Scientist: The target is a DUF6968 domain-containing protein from Polyangium, and our nanobody covers a surface made of strands, a neighbouring helical face and the tail of the chain.

The target sequence: MLVIAEREYEFVFDDARPSEKVWLRVGAPEEKDASKWVLPFEIIGPGQRRMERVFSAVDAVQSLQWGLQMIALELRSLQSSARGKLHFLDEESLGFDPLNIP

The starting nanobody: QVQLQESGGGLVQAGGSLRLSCAASGTGFTIYLAGWYRQAPGKEREFVAAITLGGSTPYADSVKGRFTISRDNAKNTVYLQMNSLKPEDTAVYYCAVIARKDGEREYSPYWGQGTQVTVSS

Co-folded model of the target and the binder:
């Protein structure tokens, strides 16, 4: 994927172990077929975790709109599965607006 | 493929209640986001309510306090309880989900066919 946006988080575990980095990488929308575009993204960390996904939509704009919402949901899921919280700019935050699904 | 079937629409007097259902059929998928949208004649489709896999339930300001979204994971069904209905709630209501097949990387949106809700004054 051609990376167009990146974000670094600090992952603060629920237990007392040292925090770790988590990276979000978002690729440019890619046309696959007429009326099919995908937004590729990956979430790296904590530890050896790596998630690679694509969100499919009818055009590039929709892939960005819904893809970013899906990224936020996956980051929340990561907090539960890895048992901690993501910090962005020294706050417990994903750095996304609350779920205002358009 | 995921298929959605809406039900529960109809004609109701202002102040009344309806409960919409959206049953998702198929196996081997996970629903990450489910929601309701509505479209009145001559207007754009607008967001009504959603429910995430984690249980978060955002609402449009126009329906807060009157509508409640819920899901039954055992039945793969999403509900919209609509109370204190107003004539301006008249619209076709669409169910939508974002799902991924187990073992695949791709999330896809799926839409229902819509169910008519008519609120008479």
């Amino acid at each position: 994927m051609l990376v167009i946006a990146e974000r670094e988080y600090e992952f603060v575990f629920d237990d007392a172990r040292p925090s770790e980095k988590v990276w979000l990488r978002v690729g440019a929308p890619e046309e696959k077929d007429a009326s099919k575009w995908v937004l590729p993204f990956e979430i790296i960390g904590p530890g050896q975790r790596r998630m690679e996904r694509v969100f499919s939509a009818v055009d590039a704009v929709q892939s960005l709109q819904w893809g970013l919402q899906m990224i936020a949901l996956e980051l929340r899921s990561l907090q539960s599965s890895a048992r901690g919280k993501l910090h962005f700019l020294d706050e417990e935050s994903l750095g996304f607006d609350p779920l205002n699904i358009p | 493929q995921v298929q959605l079937q809406e039900s529960g629409g109809g004609l109701v007097q202002a102040g009344g209640s309806l409960r919409l259902s959206c049953a998702a059929s198929g196996t081997g998928f996970t629903i990450y986001l489910a929601g309701w949208y509505r479209q009145a004649p001559g207007k754009e489709r607008e967001f009504v309510a959603a429910i995430t896999l984690g249980g978060s339930t955002p609402y449009a300001d126009s329906v807060k306090g009157r509508f409640t979204i819920s899901r039954d994971n055992a039945k793969n069904t999403v509900y919209l309880q609509m109370n204190s209905l107003k004539p301006e709630d008249t619209a076709v209501y669409y169910c939508a989900v974002i799902a991924r097949k187990d073992g695949e990387r791709e999330y896809s949106p799926y839409w229902g066919q819509g169910t008519q809700v008519t609120v008479s004054s």

Colleague: No experiment stands behind these structures or outcomes; all are predictions. Numbering runs sequentially along each chain. Replacements are always in the binder, and each round is compared with the baseline, the best design so far.

Scientist: The first round is Tyr107Trp/Ser108Trp, in CDR3. Tyr107 packs against target Phe41, Arg53, Phe55, Met70 and Glu74, hydrogen-bonds to Glu74, and pairs its backbone with Val54 and Ser56. Ser108 also bonds to Ser56. How would affinity compare?

Colleague: Much lower, by prediction, and no reliable pose emerges. Two bulky indoles probably overcrowd this close-fitting stretch, though their effects can't be separated.

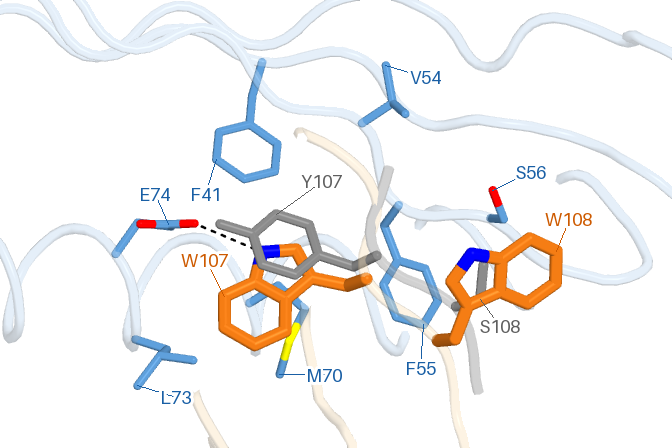
Tyr107Trp/Ser108Trp near target Phe41, Phe55, Ser56, Met70 and Glu74, with old side chains gray, new ones orange and target residues blue. In every panel, a dashed line is a polar contact in that particular model; the text goes by what most predictions agree on, which may be fewer bonds.

Scientist: Take Tyr32Lys/Ser108Glu. Tyr32, in CDR1, rests on target Met70, and Ser108 bonds to target Ser56. Would this raise or lower binding?

Colleague: Lower it, the prediction says. Lys32 still touches Met70, and adds a salt bridge to target Glu74 and a hydrogen bond to Ser77. But Glu108 only grazes Ser56, and binder Tyr107 loses its Phe41 contact and a backbone bond to Ser56. The new polar links may not repay a loosened CDR3.

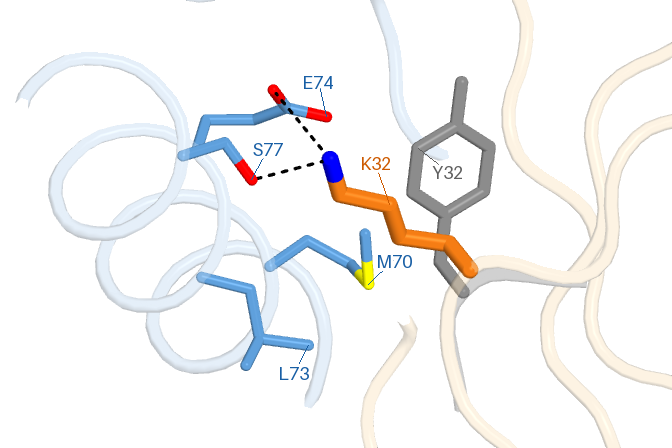
Tyr32Lys beside target Met70, Leu73, Glu74 and Ser77.

Scientist: Now Glu106Asp/Ser108Tyr. Glu106 forms a salt bridge with target Lys36, lies against Val54 and Ser56, and, like Ser108, hydrogen-bonds to Ser56. Stronger binder, weaker binder or no change?

Colleague: A far weaker binder is predicted, with no dependable placement. Aspartate may be too short to reach Lys36, and tyrosine may crowd the strand.

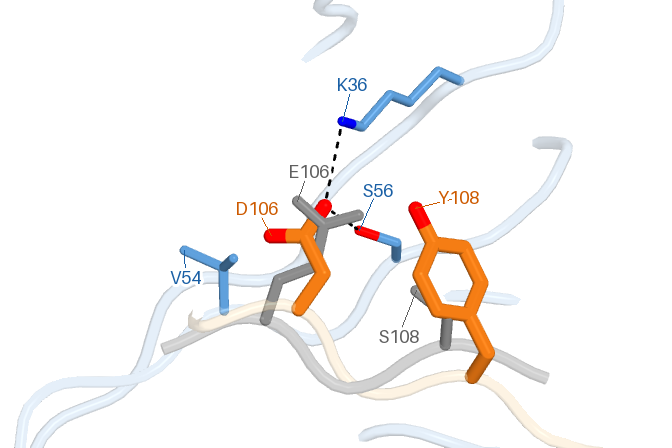
Glu106Asp/Ser108Tyr beside target Lys36, Val54 and Ser56.

Scientist: In Tyr32Trp/Arg100Trp, Tyr32 starts on target Met70, and CDR3's Arg100 lies against target Arg53 despite their like charges. Could this weaken the interaction?

Colleague: Yes, it is expected to weaken it greatly, and the binder finds no convincing pose. Removing a repulsion sounds helpful, but either tryptophan could be too large for its site.

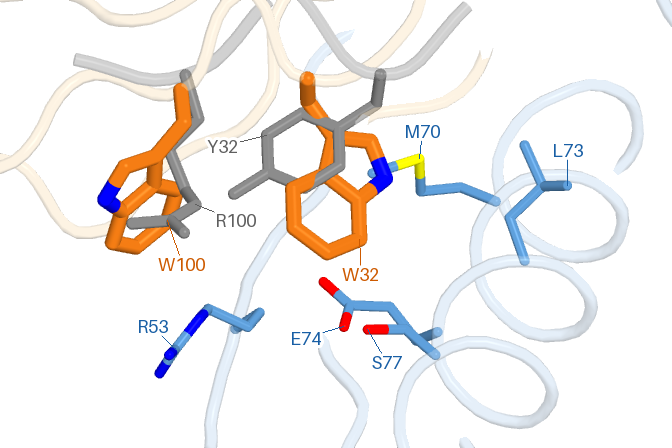
Tyr32Trp/Arg100Trp near target Arg53, Met70, Leu73, Glu74 and Ser77.

Scientist: Imagine Leu53Arg/Pro58Val, in CDR2. Leu53 has no lasting target contact, and Pro58 just brushes Leu99 and Ile101 in the target's tail. How would affinity compare?

Colleague: Higher predicted affinity, so this becomes the baseline. The binder's new Arg53 also stays clear of the target, while Val58 settles on Leu99. That hydrophobic contact may help, but neither replacement is tested alone, and some CDR3 contacts with target Arg53 and Ser56 fade.

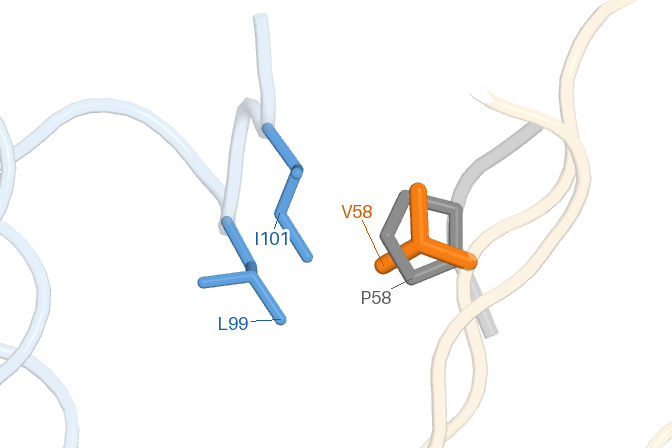
Pro58Val beside target Leu99 and Ile101.

Scientist: What about Asp102Pro/Arg105Asp, in CDR3? Asp102 makes no steady contact, while Arg105 lies on target Glu52 and bonds backbone to backbone with Val54. Does binding rise or fall?

Colleague: It is predicted to fall. Binder Pro102 stays off the target. Asp105 keeps the backbone bond but leaves Glu52 for a salt bridge with target Arg53, and CDR3 regains bonds to Ser56. The contacts don't explain the drop; perhaps an acid near Glu52 is unwelcome, or proline strains the loop.

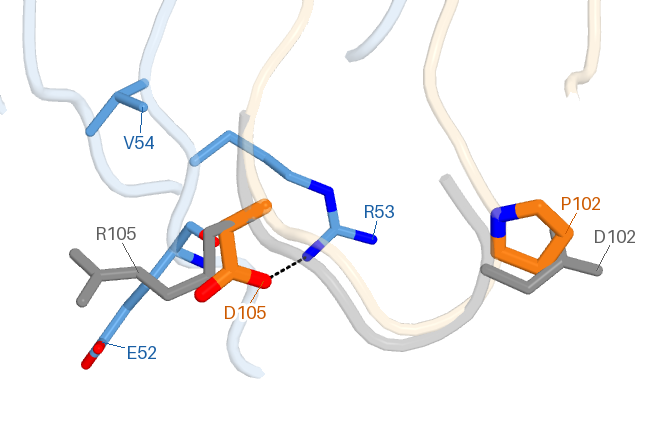
Arg105Asp and Asp102Pro with target Glu52, Arg53 and Val54.

Scientist: Sort Arg105Lys/Pro109Ile into stronger, weaker or unchanged. Arg105 has those same contacts, and Pro109, in CDR3, skims target Phe55 and Ser56.

Colleague: Stronger, as computed, and both are carried forward. Lys105 keeps the backbone bond, packs against target Glu52 and Arg53, and forms a salt bridge with Glu52. Ile109 reaches target Phe55 and Trp66. Matching charge and covering aromatic surface could each contribute.

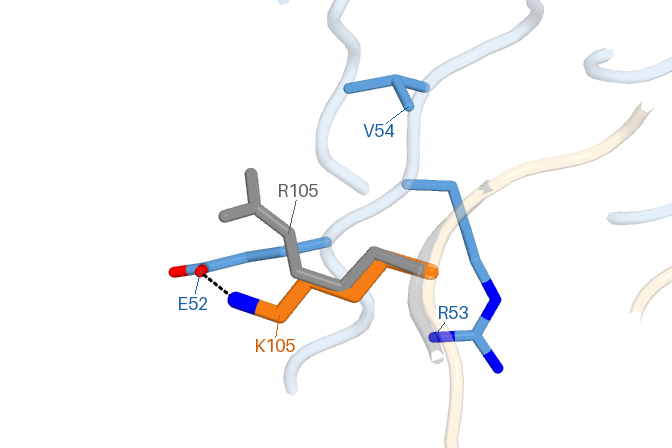
Arg105Lys beside target Glu52, Arg53 and Val54.

Scientist: Could Ser108Tyr/Ile109Pro weaken the interaction? In this baseline Ser108 bonds to target Ser56, and Ile109 covers Phe55 and Trp66.

Colleague: Yes, a large loss is predicted. Tyr108 lies on Ser56 and hydrogen-bonds to target Lys36, but Pro109 reaches only Phe55, and framework Phe47 slips off target Ile101. Uncovering Trp66 probably hurts, and the bulky tyrosine may shift the binder.

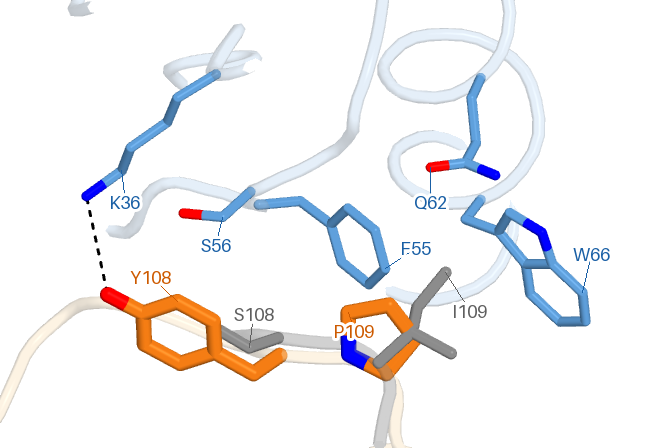
Ile109Pro and Ser108Tyr near target Lys36, Phe55, Ser56, Gln62 and Trp66.

Scientist: Consider Tyr32Arg/Ile98Asn. Tyr32 touches target Met70, and Ile98, in CDR3, sits on target Phe55 and Trp66. Where would affinity land?

Colleague: Far below the baseline in the prediction, without a trustworthy pose. Both put polar groups against hydrophobic surface, where shedding water is likely to be costly.

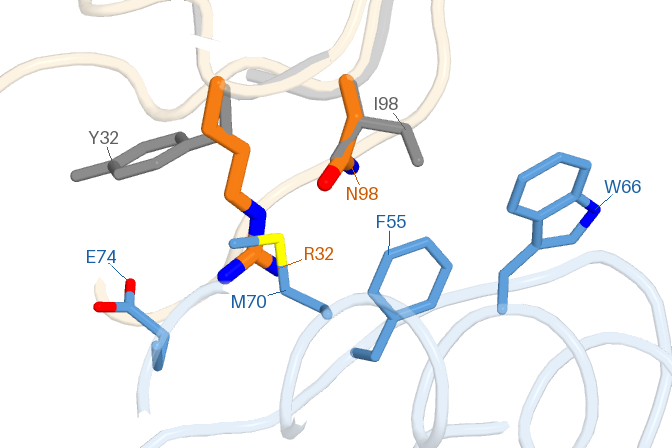
Tyr32Arg/Ile98Asn laid onto the earlier design's pose, with target Phe55, Trp66, Met70 and Glu74.

Scientist: Tyr32Gln/Ile98His changes the same pair, facing the same Met70, Phe55 and Trp66. Would it raise or lower binding?

Colleague: It is expected to lower it sharply. Gln32 keeps Met70, and His98 touches all three, yet binder Tyr107 loses its packing on target Phe41 and a hydrogen bond to Arg53. Touching a patch needn't mean suiting it: the polar ring may fit poorly and nudge CDR3.

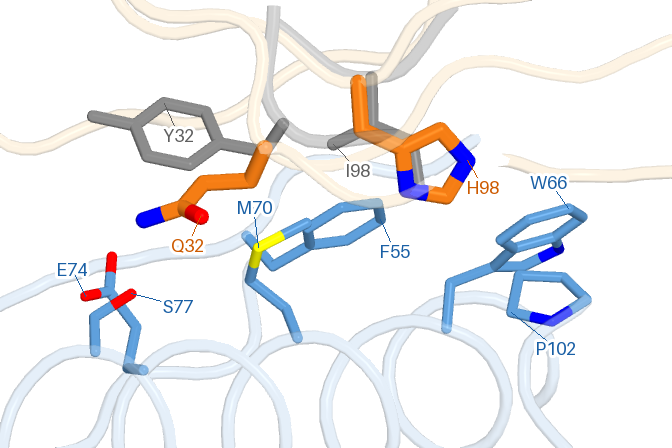
Ile98His and Tyr32Gln near target Phe55, Trp66, Met70 and Glu74.

Scientist: Which bin for Ile98Val/Lys101Pro: stronger, weaker or no change? Ile98 lies on target Phe55 and Trp66, and Lys101, in CDR3, has no regular contact.

Colleague: A stronger binder is predicted, making this the baseline. Val98 keeps both aromatic partners, Pro101 stays away from the target, and binder Val58 loses its packing on Leu99. The contacts offer no explanation. Valine may fit more easily beside Ile109, or proline may stiffen the loop usefully.

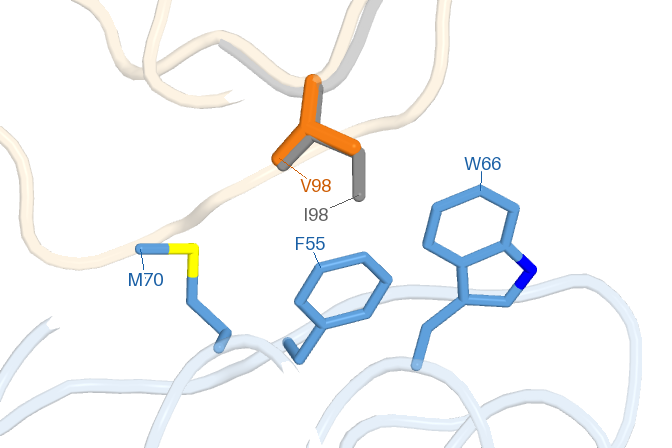
Ile98Val beside target Phe55, Trp66 and Met70.

Scientist: CDR2's Thr52 rests on target Leu73, and Arg100 still lies against target Arg53. Could Thr52Asp/Arg100Gln weaken things?

Colleague: Yes, the prediction is weaker binding. Asp52 trades Leu73 for contact with target Leu99 and a salt bridge to Arg76. Gln100 hardly reaches Arg53, and binder Lys105 stops packing on target Glu52. The lost packing seems to outweigh the better charge pairing.

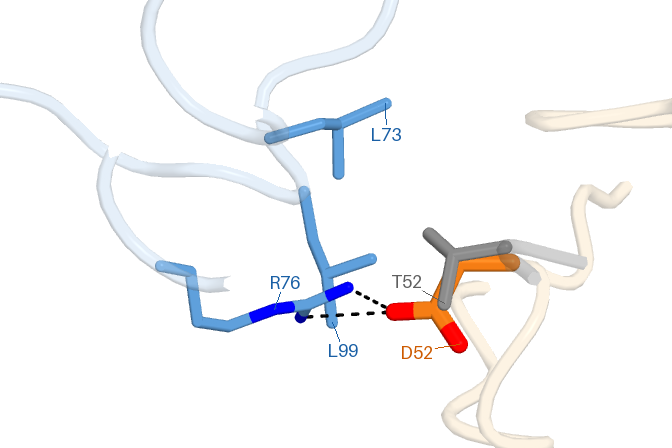
Thr52Asp beside target Leu73, Arg76 and Leu99.

Scientist: Picture Glu106Val/Ser108Pro. Glu106 holds target Lys36, Val54 and Ser56, while Ser108 now only grazes Ser56. How would affinity compare?

Colleague: Much lower predicted affinity, with no settled pose. Valine can make neither the salt bridge nor a side-chain hydrogen bond, and proline may distort the backbone next to Tyr107.

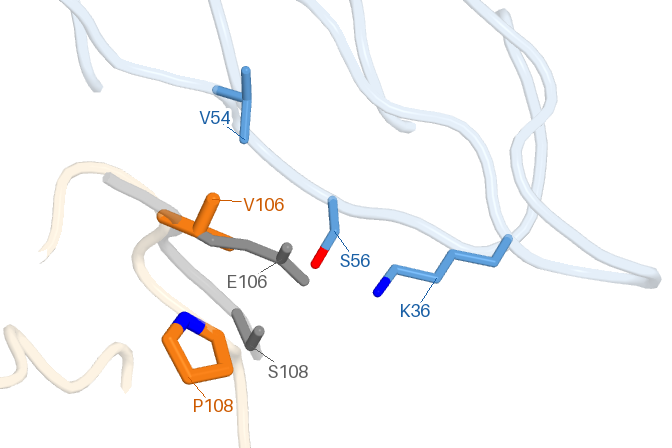
Glu106Val/Ser108Pro laid onto the earlier design's pose, with target Lys36, Val54 and Ser56.

Scientist: Val98 and Ile109 both pack against target Phe55 and Trp66. Would Val98Ile/Ile109Leu raise or lower binding?

Colleague: Lower it, according to the prediction. Ile98 keeps both partners, but Leu109 holds only Trp66. Since the chemistry stays hydrophobic, shape is the likely issue, at either position.

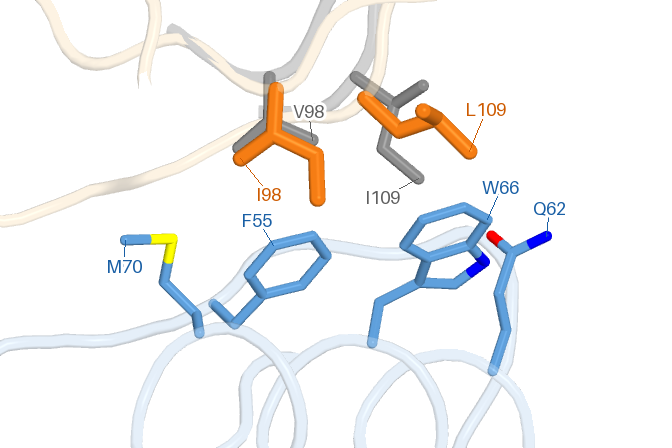
Val98Ile/Ile109Leu near target Phe55, Gln62, Trp66 and Met70.

Scientist: And Val98Ile/Ile109Pro, starting from those same aromatic contacts: stronger, weaker or unchanged?

Colleague: Weaker, as modelled. Ile98 again keeps both, while Pro109 leaves Trp66 and only brushes target Phe55 and Ser56. Proline seems to cover too little, though this round and the previous one share Val98Ile, which could contribute to both losses.

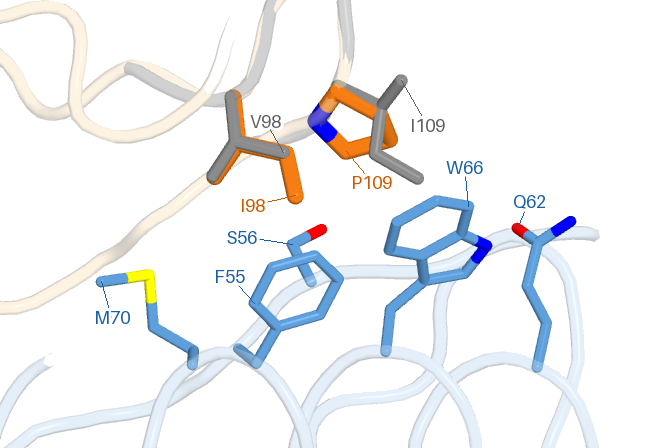
Val98Ile/Ile109Pro near target Phe55, Ser56, Gln62, Trp66 and Met70.

Scientist: Could Val58Tyr/Glu106Asp weaken the interaction? Val58 now just skims target Leu99, and Glu106 has its links to Lys36, Val54 and Ser56.

Colleague: Yes, and greatly, by prediction. Tyr58 packs against Leu99, and Asp106 keeps Val54 and the hydrogen bond to Ser56, but the Lys36 salt bridge is gone. Glutamate's extra reach probably matters, as both rounds with aspartate here fare badly, though each includes another replacement.

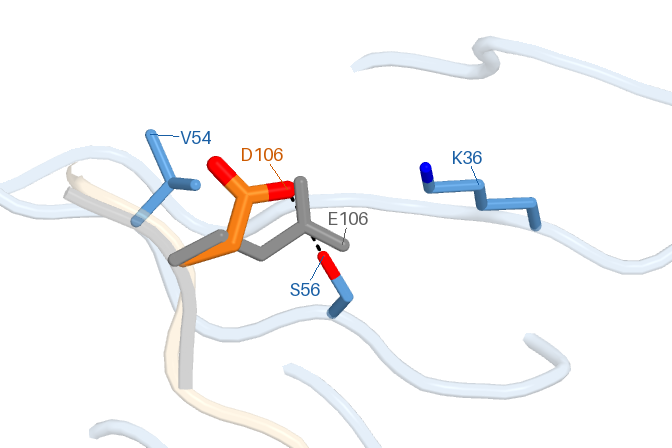
Glu106Asp beside target Lys36, Val54 and Ser56.

Scientist: Which design comes out best overall?

Colleague: The one carrying Leu53Arg/Pro58Val/Ile98Val/Lys101Pro/Arg105Lys/Pro109Ile. It is predicted to bind far better than the start, with a well-defined modelled interface.

Its sequence: QVQLQESGGGLVQAGGSLRLSCAASGTGFTIYLAGWYRQAPGKEREFVAAITRGGSTVYADSVKGRFTISRDNAKNTVYLQMNSLKPEDTAVYYCAVVARPDGEKEYSIYWGQGTQVTVSS

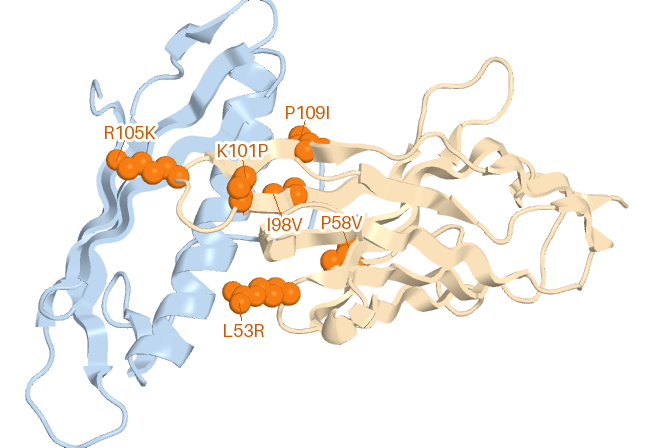
The whole final complex, target pale blue and binder pale orange, with side chains that differ from the start as orange spheres.

Scientist: So what does this target want from a binder?

Colleague: The predictions favor a CDR3 that pairs its backbone with target Val54 and Ser56, with Tyr107 nestled among Phe41, Arg53, Phe55, Met70 and Glu74. Alongside it, they favor positive Lys105 facing target Glu52, a long acid, Glu106, reaching Lys36, and a small serine at 108. Branched hydrophobic side chains, Val98 and Ile109, suit the target's Phe55 and Trp66.

Around that core, binder Tyr32 covers Met70 and Thr52 covers Leu73. Binder Leu33, Phe47 and Ala50 give the tail's Ile101 a nonpolar seat, and Tyr37 hydrogen-bonds to the backbone of target Pro102.

Every replacement comes paired, so single effects remain inferences. Still, the predictions argue against bulk or proline at 108, tryptophan at 107, polar groups at 98, giving up glutamate at 106 or tyrosine at 32, and trading existing packing for a new salt bridge.